User: The target is a DUF433 domain-containing protein from the Bacteroidota/Chlorobiota group, possibly just one domain of it.

Target sequence: MSEQELLSRIKIVPGVCGGRPTVRGLRITVSNILELLAGGMTELKILEEYPYLEREDIQACLNYASRLSSFSSEPLAATQV

Starting minibinder, 77 residues: SPPLTEEEIIIIALLYVVIWRRRIEEAGIEASEEELAEIIEEEFEKFIARYPPSERERLRRILRRAAERMRRLAEAQ

Structure prediction before any mutation:
């Protein structure tokens, strides 16, 4: 799946989650997914706990955050996650 | 360029935690939660150094809020 296709999964919709970036407009934000990963939860476990999520949704959150970090501050080109 | 929103800063800080947790695991290194927190704080300080001093304090407050949320999630286990 292309990087562009993954990023298209991230939606910012006024009135949904306070306008924060969400997965496909669902009531789950990019930061919600990243908090689970940052707390040590595996992708497999996340998908088990949230069956409406797809593996590509988790990857989309990571790509969105990487792009946000790179575009605004410093390159992360040497470290692909 | 417009300043980063609070949500954008939280997302970036969380990404750093995810990246560094994975690096530590891949290297086969054991790191305590305190050691990881020190690494993240150091990386975040490098990231914010490009911003004016008045913005750096706001950004640090946001990082502390994100760290507190993560600690509460860990305690809920």
């Amino acid at each position: 799946m292309s990087e562009q296709e993954l990023l298209s999964r991230i939606k910012i919709v006024p009135g949904v989650c306070g306008g924060r970036p969400t997965v496909r407009g669902l009531r789950i934000t990019v930061s919600n997914i990243l908090e689970l990963l940052a707390g040590g939860m595996t992708e497999l476990k996340i998908l088990e706990e949230y069956p409406y999520l797809e593996r590509e949704d988790i990857q989309a959150c990571l790509n969105y955050a990487s792009r946000l970090s790179s575009f605004s501050s410093e390159p992360l080109a040497a470290t692909q996650v | 360029s417009p300043p980063l929103t609070e949500e954008e800063i939280i997302i970036i800080a969380l990404l750093y935690v995810v990246i560094w947790r994975r690096r530590i695991e891949e290297a086969g290194i054991e790191a305590s939660e305190e050691e990881l927190a020190e690494i993240i704080e150091e990386e975040f300080e490098k990231f914010i150094a490009r911003y004016p001093p008045s913005e750096r304090e706001r950004l640090r407050r946001i990082l502390r809020r994100a760290a507190e949320r993560m600690r509460r999630l860990a305690e809920a286990q």

Where does the binder sit?

Reply: Mainly its first helix lies against a helical patch of the target that includes L34, L37, A38, A65 and L68, bordered by polar residues and loops. All structures and binding effects here are inferred by computation, not observed. Each step is compared with the parent, the best design so far.

User: Verdict on I19V?

Reply: Predicted neutral, so the parent stays. Isoleucine and valine both touch target V81 from helix 1, suggesting that the extra carbon adds little.

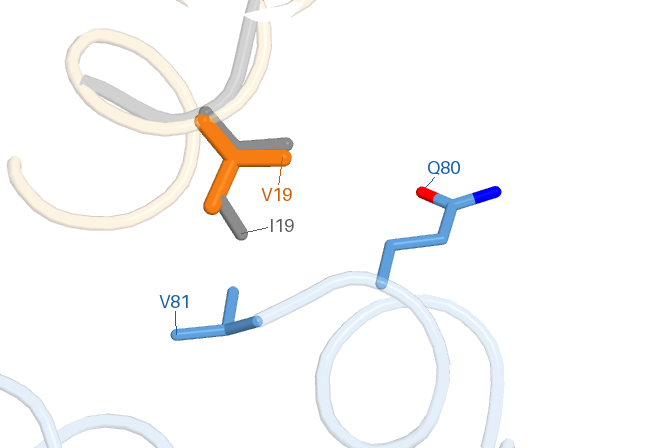
I19V beside target Q80 and V81, with the old side chain gray, the new one orange and target residues blue. Each close-up shows one of several predicted models, with close polar atoms joined by dashes; only those that persist from model to model count as bonds in the text.

User: Should Y51Q go into the affinity-maturation round?

Reply: Yes, it is predicted to boost binding and joins the parent. This loop tyrosine only grazes target S72, glutamine has no lasting contact, and binder M70 leaves target A38. The contacts don't explain the gain.

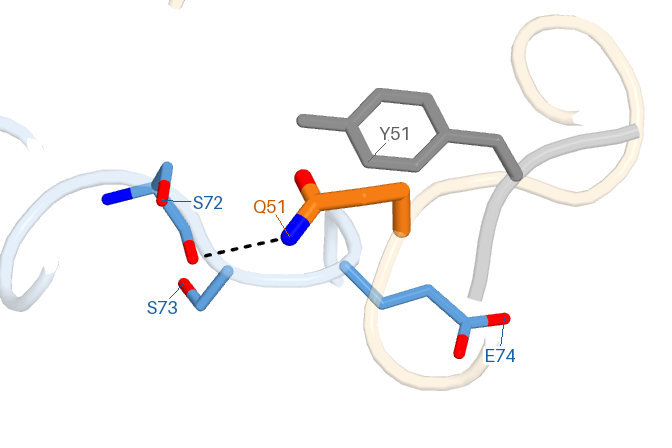
Y51Q near target S72, S73 and E74.

User: After I12Y+L15I+R50L, does binding go down?

Reply: Yes, sharply in the prediction, so the parent stays. In helix 1, Y12 trades target L68 for L76, and I15 keeps target A65 but loses S66. In helix 2, L50 loses a faint contact with target S73. The binder repositions, perhaps to accommodate the new shapes, but no single mutation can be blamed.

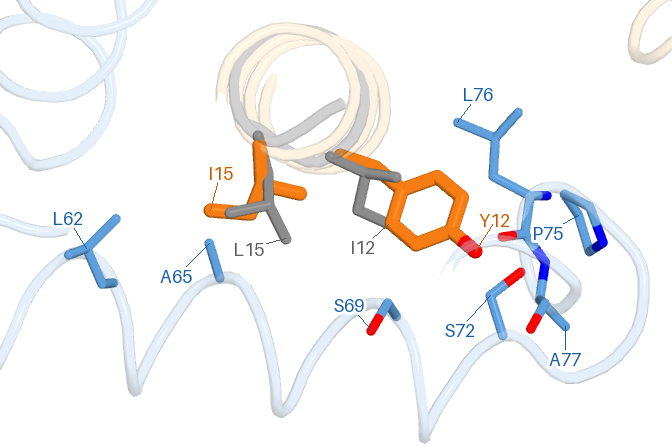
I12Y+L15I near target A65, S69 and L76.

User: Is E7R+R21E+R22M likely to harm binding?

Reply: Yes, severe harm is predicted, and the set is dropped. In the parent's helix 1, E7 lies against target R20 and hydrogen-bonds to S31, R21 bonds to the target's A38 backbone, and R22 forms a salt bridge with target E43. The variant cannot be placed reliably, so its contacts are unknown. Repulsion from target R20 and loss of the bridge are plausible causes.

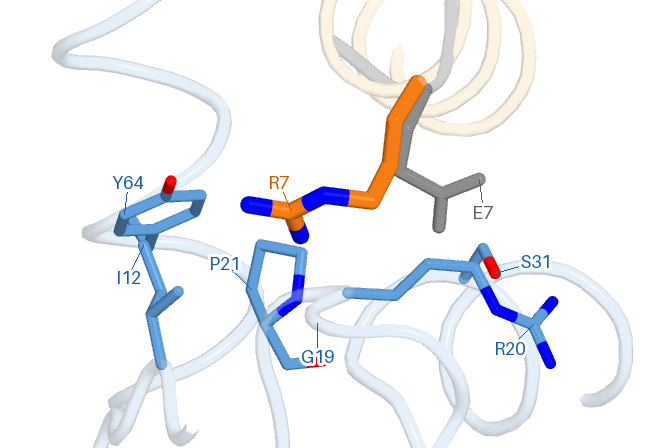
E7R, overlaid on the parent's pose, near target R20 and S31.

User: State whether E30G+L59I+L63M is favourable or unfavourable.

Reply: Favourable as modelled, and it becomes the parent. Loop position 30 and helix 3 positions 59 and 63 have no stable target contact before or after. Binder M70 now meets target E35 and A38, so the effect may be indirect.

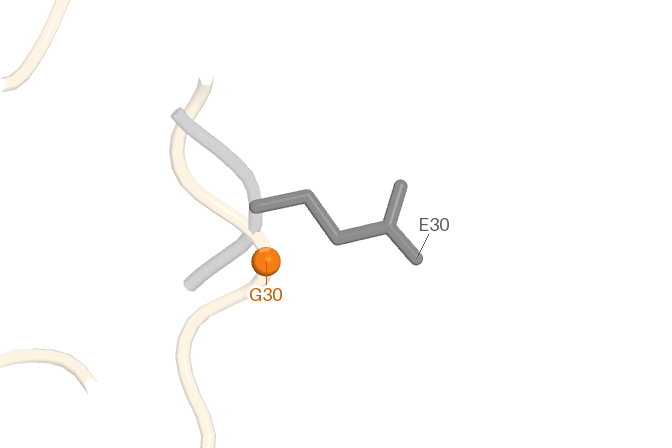
E30G, with no target residue close enough to draw.

User: Does the E8D+V18I+P53E variant lose affinity?

Reply: No, predicted affinity is preserved, and the parent stays. D8 still touches target L68, while position 53 in helix 3 remains off the interface. In helix 1, I18 adds target L34 and L62 to valine's L37 and A38, but binder R22 loses its salt bridge. These changes may cancel.

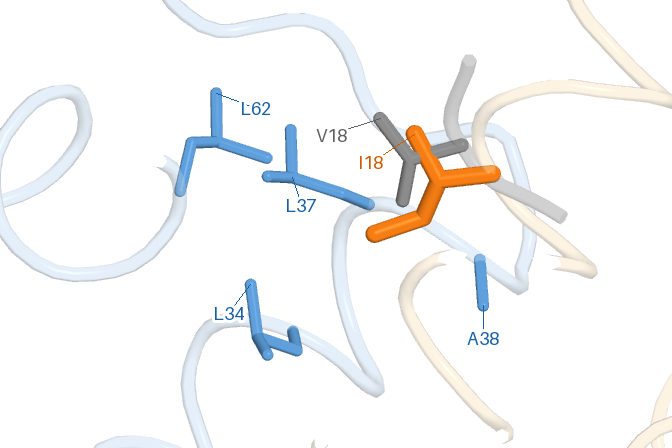
V18I among target L34, L37, A38 and L62.

User: Verdict on E8F+L15Q+R22P?

Reply: Strongly detrimental in the prediction, so it is discarded. F8 reaches beyond target L68 to P21, Y64 and P75, and Q15 keeps leucine's contacts while hydrogen-bonding to target S69. P22, however, loses the bridge to target E43. Proline may also distort helix 1, though this step doesn't isolate it.

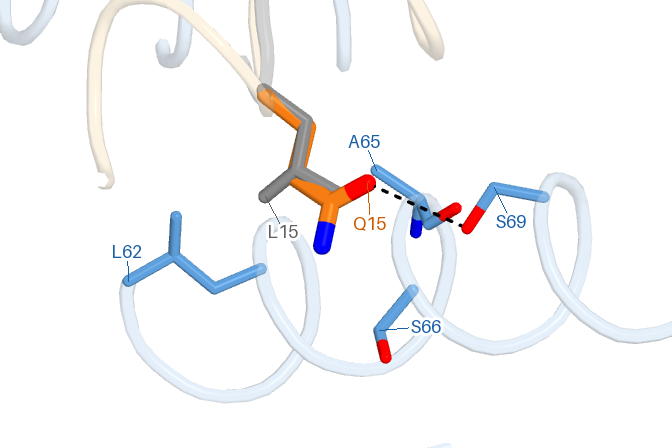
L15Q beside target A65, S66 and S69.

User: Should E8W+I10T go into affinity maturation?

Reply: No, it is expected to undermine binding. W8 keeps target L68 and adds F71, while T10, also in helix 1, loses isoleucine's slight touch on target S31. Binder R50 gains a hydrogen bond to target S73, so the contacts offer no clear reason for the decline.

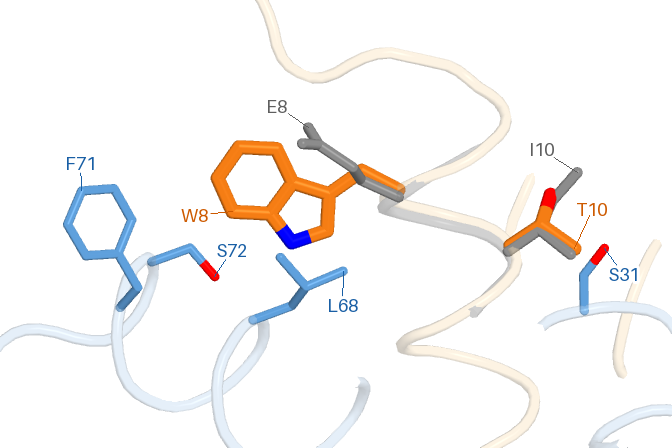
E8W+I10T near target S31, L68 and F71.

User: Does binding fall after A74L?

Reply: No, computed binding stays level, and the parent keeps alanine. Leucine reaches from helix 3 to target G39, where alanine has no firm contact, but that touch apparently adds little.

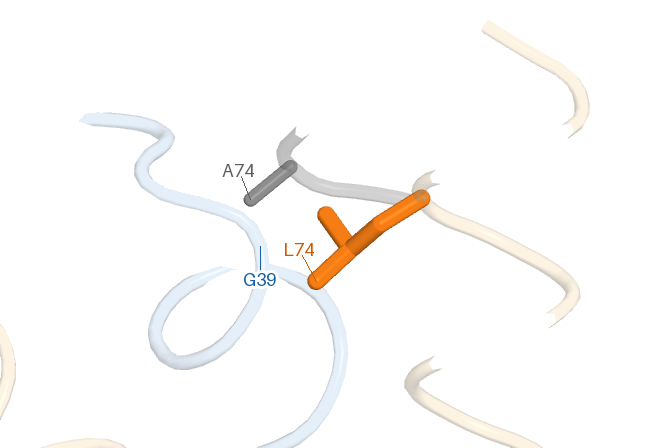
A74L beside target G39.

User: Is R21V likely to be harmful?

Reply: No, it is predicted to be neutral, and the parent stays. Valine merely brushes target A38, giving up arginine's hydrogen bond to that backbone. The bond therefore looks dispensable.

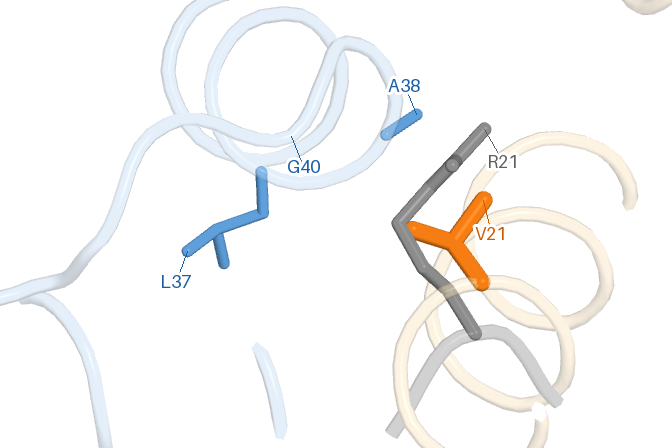
R21V near target L37, A38 and G40.

User: Is Q51V+M70A favourable or unfavourable?

Reply: Favourable by prediction, and both mutations enter the parent. Where glutamine skims target S72, V51 rests against target F71, joined by binder L4 and F47. In helix 3, A70 keeps target A38 but releases E35, against which binder R69 now settles. A hydrophobic cluster around target F71 could explain the gain, as could reduced crowding at binder position 70.

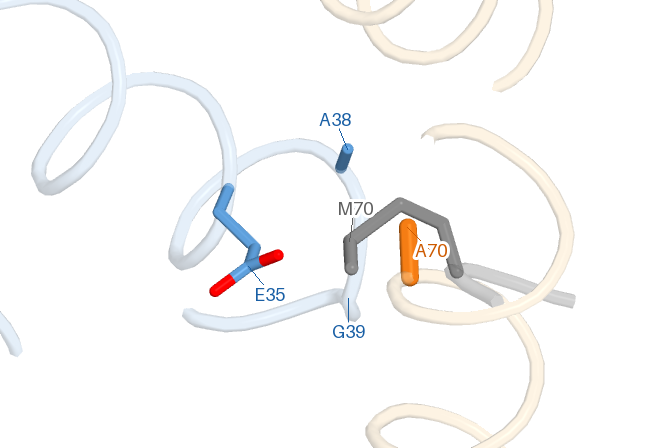
M70A near target E35, A38 and G39.

User: Does E7M+A74N lose affinity?

Reply: Yes, modelled affinity drops, so neither is kept. M7 stays against target R20 but loses the hydrogen bond to S31. A74 touches target G39 in this parent, and N74 adds a bond to its backbone. Losing glutamate's bond and its charge near arginine may outweigh that, though asparagine could also contribute.

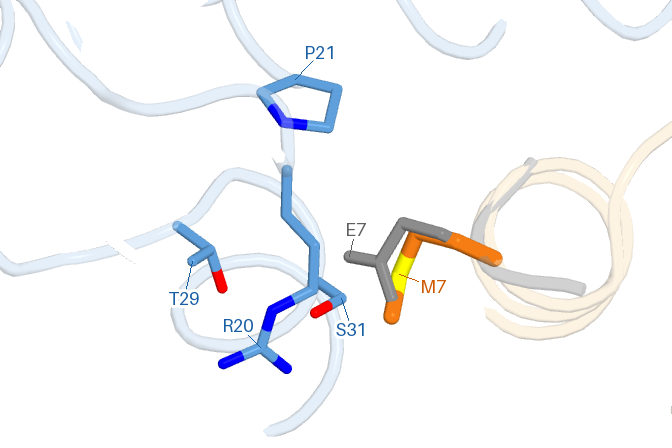
E7M beside target R20 and S31.

User: Verdict on L15S?

Reply: Neutral as computed, leaving the parent unchanged. Leucine sits against target A65 and S66, whereas serine only grazes target L34 and A65. Binder I11 and V18 pick up target Y64 and L62 respectively, which may compensate.

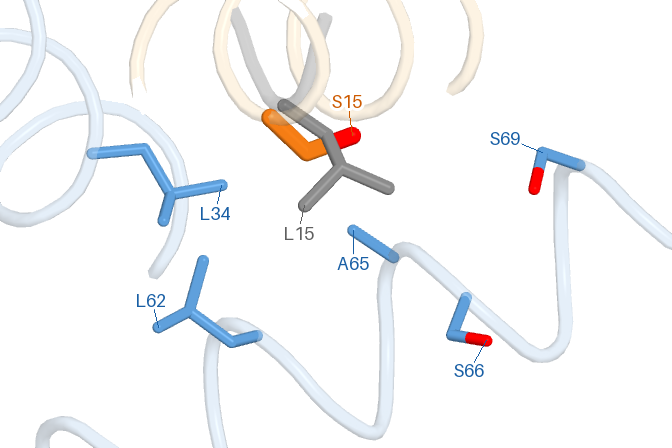
L15S near target L34, A65 and S66.

User: Should E8I+V17S+V18R go into the maturation round?

Reply: No, it is predicted to undermine binding badly. In the parent, E8 touches target L68, V17 meets target A38, and V18 covers target L37 and A38. The variant has no dependable placement. Burying a long, charged arginine on that nonpolar patch is a plausible cause, but it isn't tested alone.

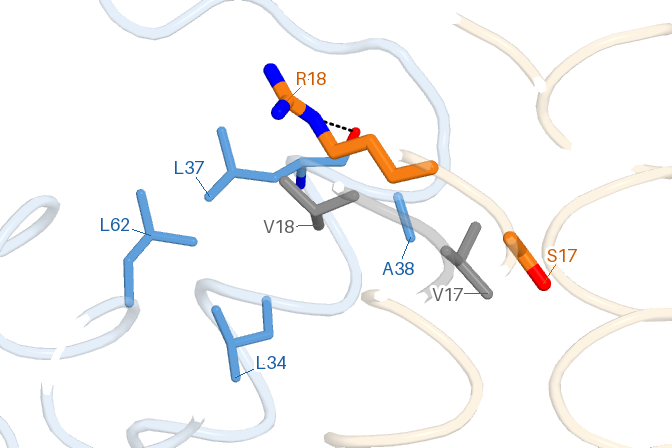
V17S+V18R with target L34, L37, A38 and L62.

User: After L14K+R21I+R22K, does binding go down?

Reply: Yes, predicted binding falls steeply, and the parent stays. L14 in helix 1 lies across target S31, L34 and E35. Lysine there bonds to S31 and forms a salt bridge with E35, but binder E7 loses its own bond to S31. I21 touches target A38 without a hydrogen bond, K22 loses target E43, and binder A70 leaves target A38. The new polar contacts may not repay these losses and the cost of partly burying a charge.

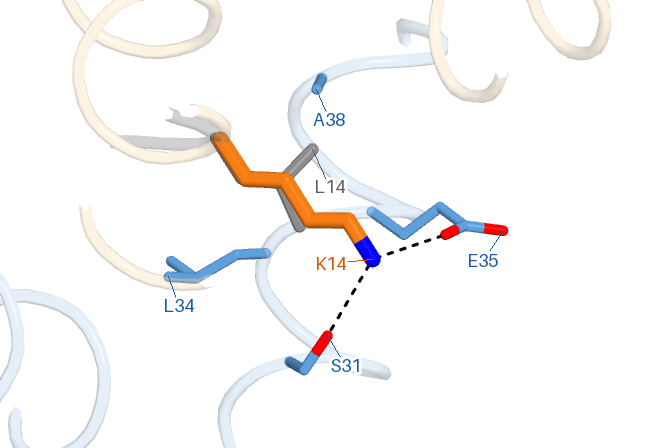
L14K among target S31, L34, E35 and A38.

User: Is G30E likely to harm binding?

Reply: No, it is modelled as neutral, and glycine stays. Neither loop residue engages the target, although binder F47 loses target F71. This reversal suggests that the earlier gain from E30G+L59I+L63M owes more to the helix 3 mutations.

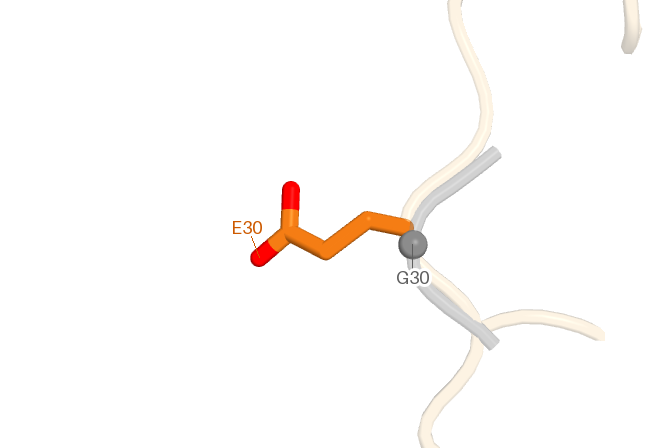
G30E, with no target residue within drawing range.

User: State whether V51F is favourable or unfavourable.

Reply: Neither, as it is predicted to be neutral, so valine stays. Both F51 and binder F47 lose target F71, while binder R21 gains target G40. That cautions against crediting the earlier gain to the cluster around F71 alone.

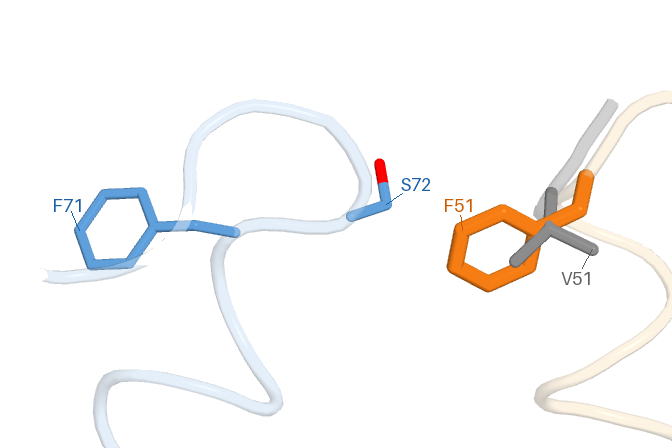
V51F near target F71 and S72.

User: Which design is best overall?

Reply: The one carrying E30G+Y51V+L59I+L63M+M70A. It has a confidently modelled interface and is predicted to bind far better than the start.

Its sequence: SPPLTEEEIIIIALLYVVIWRRRIEEAGIGASEEELAEIIEEEFEKFIARVPPSERERIRRIMRRAAERARRLAEAQ

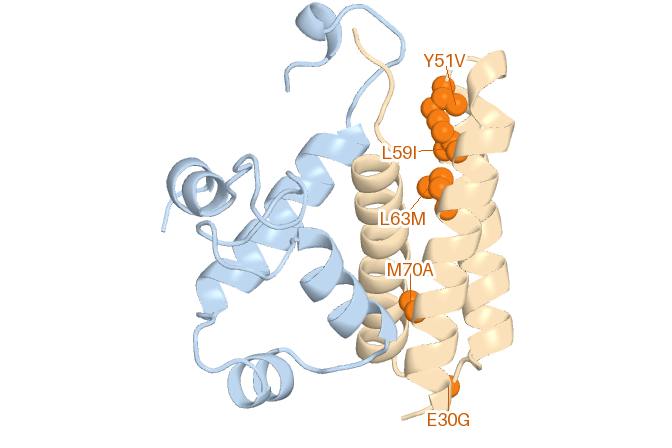
The whole complex, with the target pale blue, the binder pale orange and side chains that differ from the start as orange spheres.

User: What does this target want from a binder?

Reply: The predictions favour a nonpolar face on helix 1, with binder I11, I12, L14, V17 and V18 covering target L34, L37, A38, A65 and L68. At its ends, they favour glutamate at 7 for target R20 and S31, and arginine at 22 for target E43, although one neutral variant loses that bridge. This rests on contacts and combined mutations, since none of these positions is changed alone.

Beyond that helix, the favoured design has valine at 51 beside target F71, a small alanine at 70 against target A38, and R69 pairing with target E35. Binder positions 15, 19, 21 and 74 each tolerate the single substitution tried.

The predictions disfavour combinations that put positive charge at binder positions 7, 14 or 18, aromatic bulk at 8 or 12, or proline in helix 1, even when they add contacts.